Client: How does my starting minibinder sit on the chaperone NapD from Pseudomonadota?

Target: MNISSVILGVAPADAAGVGERLAALAGVEVHALVEDGRMIVTIESASDGATVDTFEVIRQMPGVLSASLVYHHFESDPDEEA

Starting design: SDPWFKYAIYLVHLYAAAAGGSRRMRQETRQELLEAREYYREELRKNPGEAKVIKGIIRLVDKMIAFLEELDQ

In silico complex, binder last:
Amino acid sequence: MNISSVILGVAPADAAGVGERLAALAGVEVHALVEDGRMIVTIESASDGATVDTFEVIRQMPGVLSASLVYHHFESDPDEEA
Amino acid sequence: SDPWFKYAIYLVHLYAAAAGGSRRMRQETRQELLEAREYYREELRKNPGEAKVIKGIIRLVDKMIAFLEELDQ
Repeated sequence: MNISSVILGVAPADAAGVGERLAALAGVEVHALVEDGRMIVTIESASDGATVDTFEVIRQMPGVLSASLVYHHFESDPDEEA
Repeated sequence: SDPWFKYAIYLVHLYAAAAGGSRRMRQETRQELLEAREYYREELRKNPGEAKVIKGIIRLVDKMIAFLEELDQ
């Protein structure tokens, strides 16, 4: 399990619709929305690959003008401790 | 509001680096996150009209603190 953050830019008129679509995505939570349409969103995922997949869905979402992923690298592999 | 967002972005990057780093890095980062939480609590008091944004950032900061603490248990 990891948590990564996404900083979104959305036109204010589209914010409600983007917010609804974000809420439908597994592991995605909207934490903050500013009047100018900027959003802070988290992605909780089981793997780095799942995080990237979810980010690409968000980045391509209609109404999303910009998306920046702050990637939490998951390096704690049980096999690495052996 | 832009300064609040920029600081939050910095904290997320700091958290991400610490989560993959040493125990010392995590302890130092946790201290910075606690200080940041106090900063945002003060900003909340000063700026009640922006409470939704500031409280959301505080929730994010609290999540990062909790994860770093969990890693060091």

Consultant: The structures and outcomes here are model predictions, so experiments could show something different. The binder lays helices 1 and 3 against NapD's strands and nearby loops. On helix 1, F5 rests against target V34, R38, M39 and I40, while I9 meets target I7, and V12 and H13 cover target V70. On helix 3, K63 forms salt bridges with target E29 and E44. Binder D2, in a loop, pairs with target R38.

Client: Taking that as the current lead, is the K6E mutant worse at binding?

Consultant: No, it's predicted to be far better, and becomes the current lead. K6 on helix 1 has no stable partner, whereas E6 forms a salt bridge with target R38, replacing the one from binder D2. Putting a negative charge instead of a positive one beside that arginine probably explains the gain.

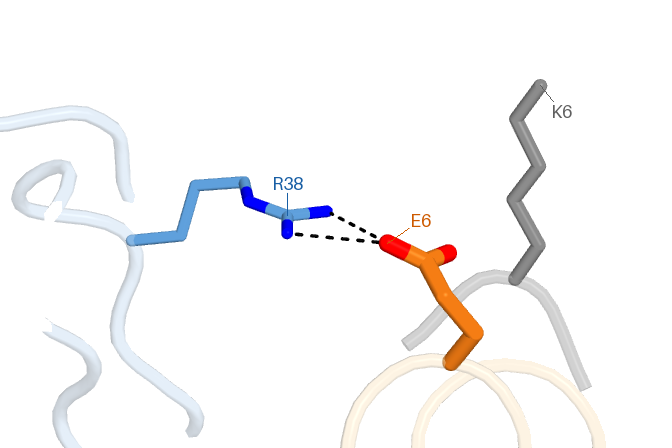
K6E beside target R38, with the old side chain gray, the new one orange and target residues blue. In every panel, a dashed line is a polar contact in that particular model; the text counts only contacts that most of the models share.

Client: Does G20D retain, exceed or fall short of the current lead's binding?

Consultant: It falls short in the prediction. G20 on helix 1 only grazes target H72. Aspartate leans on H72 and hydrogen-bonds to the backbone of target F74, but binder A19 loses target H72 and binder I57 loses target A32. Accommodating it may shift the binder, so glycine stays.

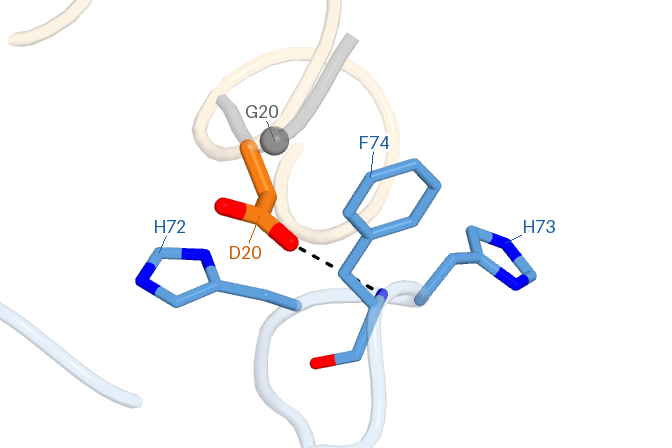
G20D with target H72, H73 and F74.

Client: Is F67N a poorer binder than the current lead?

Consultant: No, it's modelled as equivalent, and isn't kept. On helix 3, phenylalanine lies against target N2, and asparagine against target I3. A large hydrophobic ring seems dispensable here.

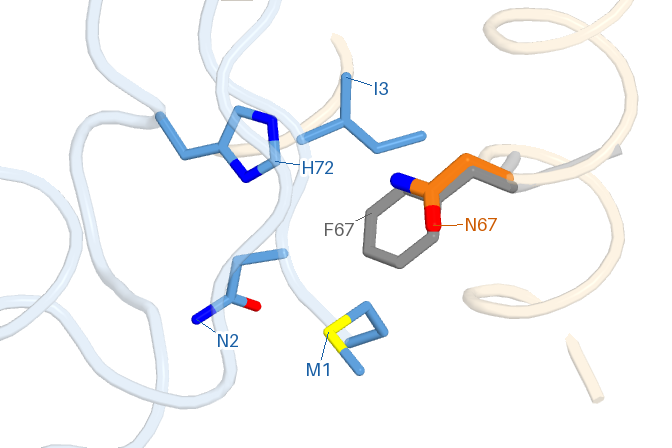
F67N with target M1, N2, I3 and H72.

Client: Would Y15W bind less well?

Consultant: No, it's expected to bind about as well. Y15 on helix 1 brushes target I3, while the larger tryptophan settles against I3 and S4. The added contact brings no clear benefit, so tyrosine stays.

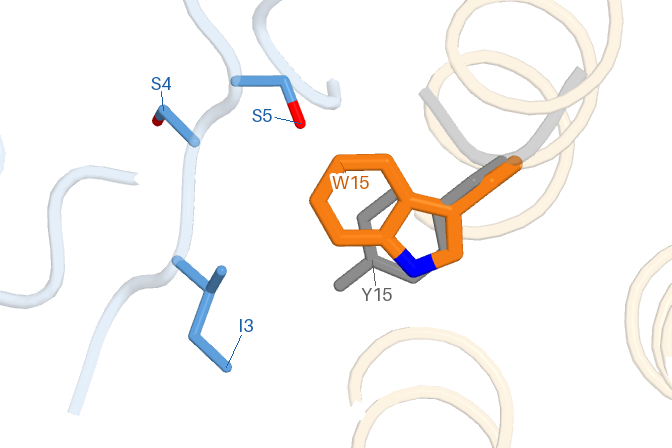
Y15W with target I3, S4 and S5.

Client: Is V53L worse at binding than the current lead?

Consultant: No, it's predicted to be better, and joins K6E in the current lead. Valine on helix 3 contacts target A32, and the longer leucine reaches target V34 too, plausibly covering that hydrophobic patch more fully. Along the helix, L60 gains target I40 and F67 gains target E44, though I57 leaves target A32 and G56 loses its backbone hydrogen bond to target H31.

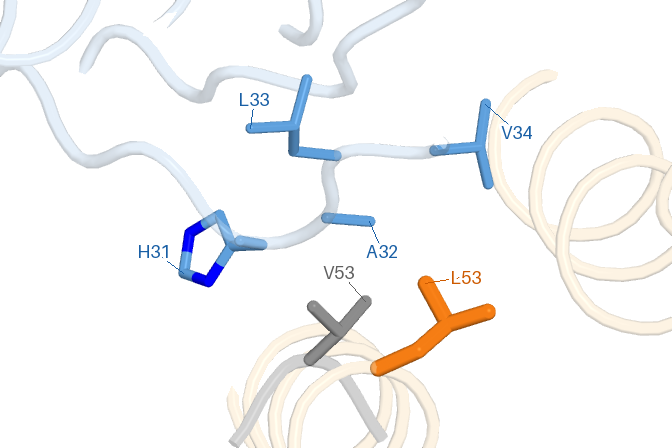
V53L with target H31, A32, L33 and V34.

Client: Does A17R match, beat or trail this lead?

Consultant: It matches it in computed binding, and isn't adopted. A17 on helix 1 makes no lasting contact, and arginine only skims target E75, apparently too loosely for the opposite charges to help.

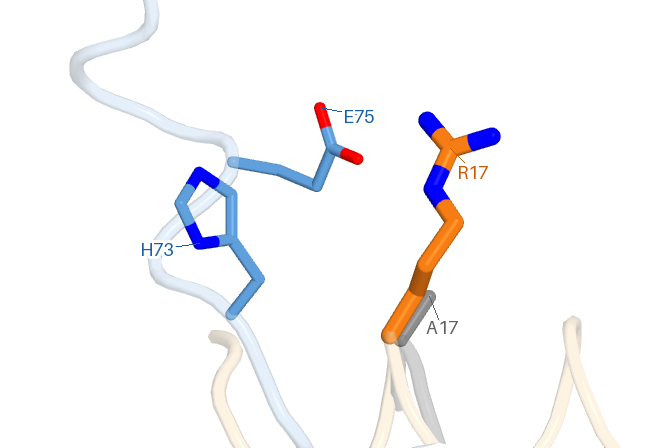
A17R with target H73 and E75.

Client: Is G56Y a poorer binder?

Consultant: Yes, far poorer by prediction, so glycine stays. G56 on helix 3 lies just within reach of target H31. The mutant has no reliable pose to inspect, but a bulky ring probably can't fit where the helix passes so close.

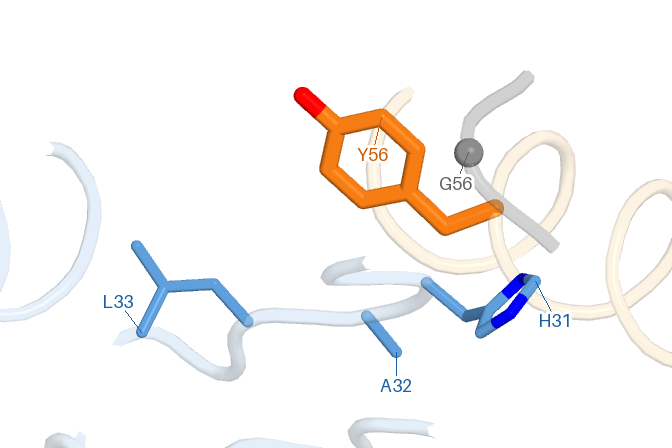
G56Y with target H31, A32 and L33.

Client: Would A17L/R59K/L60H bind less well than the current lead?

Consultant: Yes, it's expected to bind far less well, and is dropped. Position 17 remains unengaged, and K59 loses arginine's light touch on target H31. H60 keeps target H31 but gives up leucine's contact with target I40. Binder K63 and F67 also lose target I3 and E44, respectively. A polar histidine in a hydrophobic spot is a plausible cause, though no mutation is isolated.

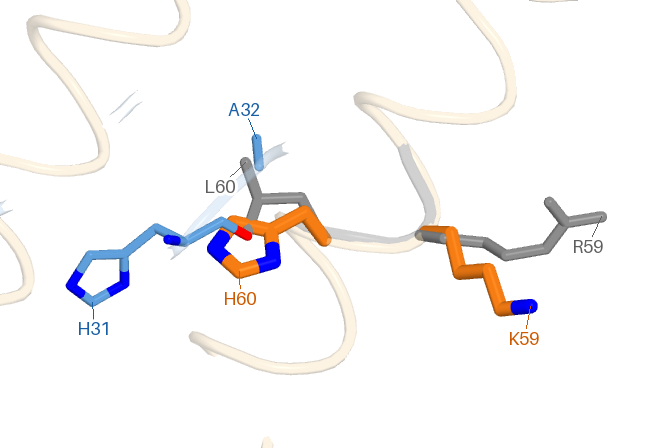
L60H and R59K with target H31 and A32, the old binder laid onto the new pose.

Client: Is A16S/A17V/K63E worse at binding?

Consultant: Yes, it's predicted to be far worse, with no dependable pose, and is set aside. In the current lead, A16 sits lightly against target V70, Y71 and H72, A17 is free, and K63 pairs with target E29 and E44. Glutamate at 63 would likely repel both acids, although the other mutations may contribute.

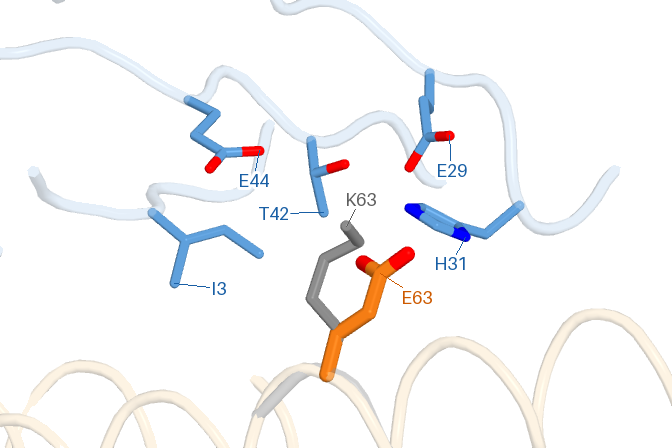
K63E with target I3, E29, H31, T42 and E44, the mutant laid onto the earlier design's pose.

Client: Does I9F/D62N/F67H retain, exceed or fall short of the current lead's binding?

Consultant: It exceeds it in the model, and all three mutations carry forward. Position 9 still meets target I7, and position 62 still has no steady partner. H67 keeps target I3 and trades contact with target E44 for a hydrogen bond to the backbone of target M1, which phenylalanine's ring cannot make.

Elsewhere, binder R59 pairs with target E29, and the backbones of binder G56 and L60 hydrogen-bond to target H31. Binder Y15 and K63 ease off target I3, and L60 off target I40. With so much moving, no single mutation earns the credit.

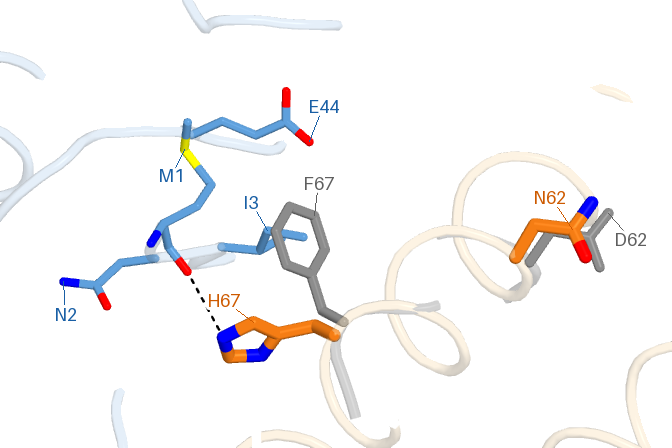
F67H and D62N with target M1, N2, I3 and E44.

Client: Is V12I/A16S/G56S a poorer binder than this lead?

Consultant: Yes, it's computed to be far poorer, and is discarded. In the current lead, V12 fits against target S5 and V70, A16 against target V70 and Y71, and the G56 backbone bonds to target H31. Each mutation adds bulk at a close approach, so crowding is plausible, but the mutant can't be placed reliably enough to tell.

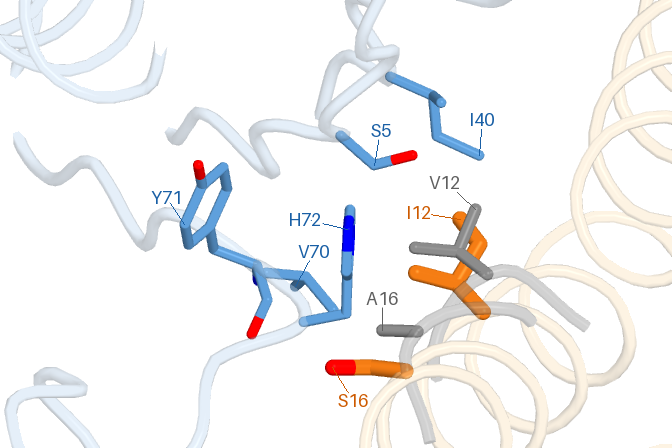
V12I and A16S with target S5, I40, V70, Y71 and H72.

Client: Would Y15H bind less well?

Consultant: No, about as well by prediction, so the current lead stands. Histidine sits more firmly on target I3 than tyrosine does, and binder A17, L60 and K63 pick up target H72, I40 and I3, respectively. However, the backbone bonds to target H31 and binder R59's salt bridge disappear, perhaps cancelling those gains.

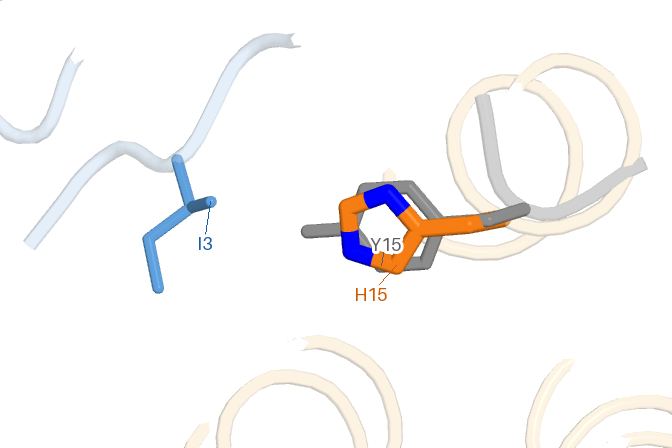
Y15H with target I3.

Client: Is D2N/F9I/Y15H worse at binding?

Consultant: No, it's predicted to be better, and becomes the current lead. As before, position 2 rests on target V34, position 9 meets target I7, and position 15 grazes target I3. Binder L60 regains target I40 and binder K63 adds target I3 and T42, while R59's salt bridge and the backbone bonds to target H31 go. Y15H alone produces much the same shift without a gain, so the contacts don't readily explain this result.

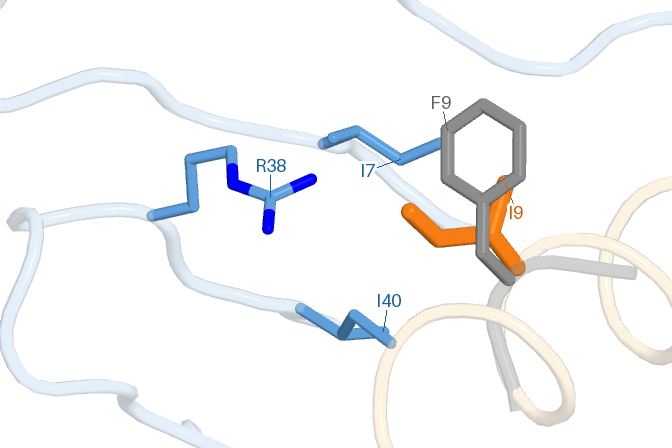
F9I with target I7, R38 and I40.

Client: Does G56Y/H67L/E70K match, beat or trail the current lead?

Consultant: It trails far behind in predicted binding, and isn't kept. Y56 presses on target H31, which glycine only brushes. L67 loses the hydrogen bond to target M1 and most contact with target I3, and K70 loses glutamate's faint contact with target M1. Binder A16 and K63 lose packing too. G56Y is a likely culprit, since it is damaging alone, but the others may add to the loss.

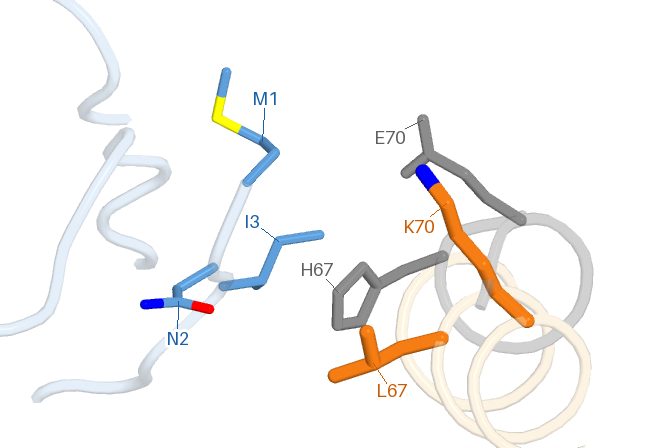
H67L and E70K with target M1, N2 and I3.

Client: Is A17R/M25E/I57L a poorer binder?

Consultant: No, it's modelled as equivalent, leaving the current lead in place. R17 and L57 firm up glancing contacts with target H72 and A32, respectively. On helix 2, E25 just reaches target F74, where methionine has no partner. Together, these contacts seem to add little.

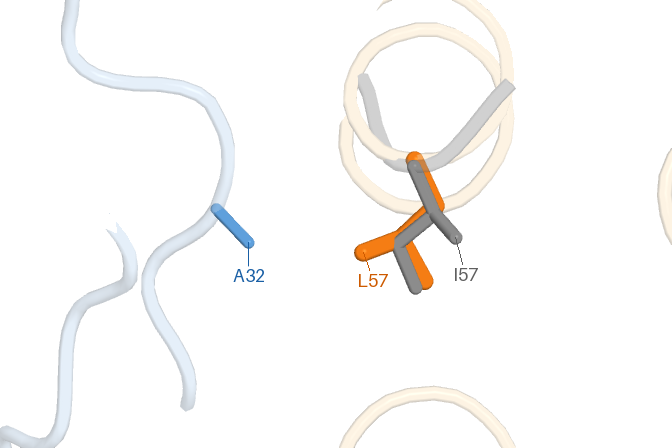
I57L with target A32.

Client: Would A17E/M25Q/E35D bind less well?

Consultant: No, it's expected to bind about as well, and isn't carried forward. Position 17 skims target H72 either way, while 25 and 35 on helix 2 stay unengaged, which probably explains the tolerance.

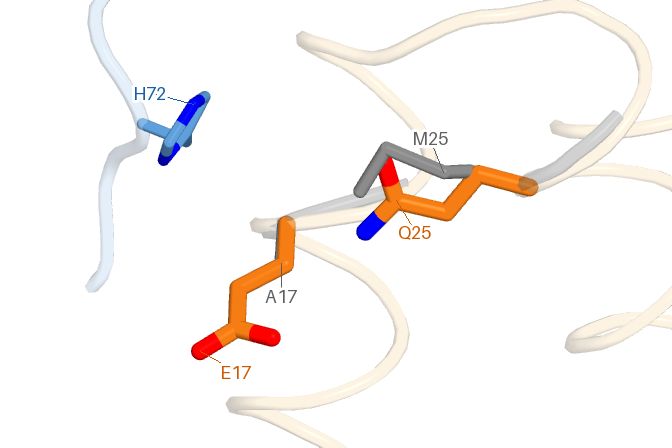
A17E and M25Q with target H72.

Client: Is L60R worse at binding than the current lead?

Consultant: Yes, it's predicted to be far worse, so leucine stays. L60 nestles against target H31 and I40, whereas the mutant finds no convincing pose. A long, charged side chain is probably hard to bury there.

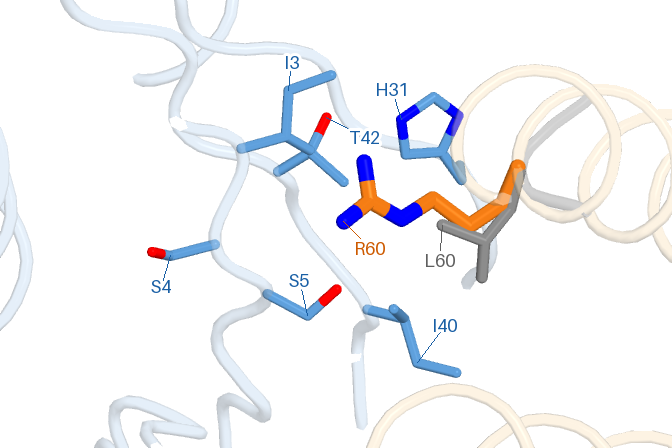
L60R with target I3, S4, S5, H31, I40 and T42, the mutant laid onto the earlier design's pose.

Client: Which design comes out best overall?

Consultant: The one carrying D2N/K6E/Y15H/V53L/D62N/F67H, which is predicted to bind far better than the start, with a confidently modelled interface.

Its sequence: SNPWFEYAIYLVHLHAAAAGGSRRMRQETRQELLEAREYYREELRKNPGEAKLIKGIIRLVNKMIAHLEELDQ

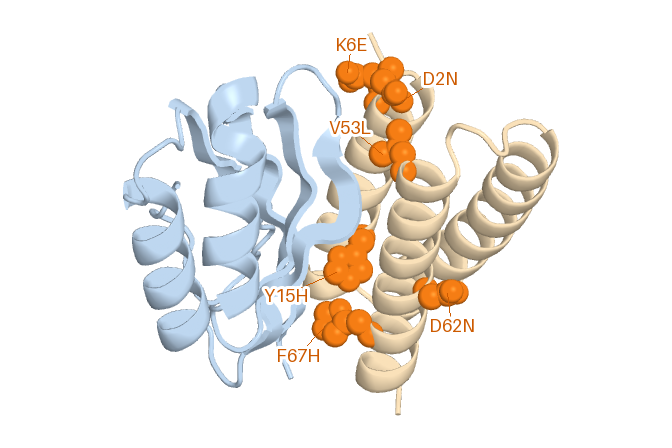
The whole final complex, with the target pale blue, the binder pale orange and side chains that differ from the start as orange spheres.

Client: What does NapD want from a binder?

Consultant: The predictions favor a hydrophobic center flanked by complementary charges. On helix 1, F5 covers the target patch around V34 and I40, a hydrophobic residue at 9 meets target I7, and V12, H13 and A16 meet target V70. On helix 3, they favor leucine at 53 for target A32 and V34, and at 60 for target H31 and I40. Around these go an acid at 6 for target R38 and lysine at 63 for target E29 and E44. Histidine at 67 offers a hydrogen bond to target M1, though its own contribution isn't isolated. Binder positions 15, 17, 25 and 35 appear tolerant.

The predictions argue against bulk at binder position 56, aspartate at 20 and arginine at 60. Histidine at 60, serine at 16 and an acid at 63 also look risky, though that evidence comes only from combined mutations.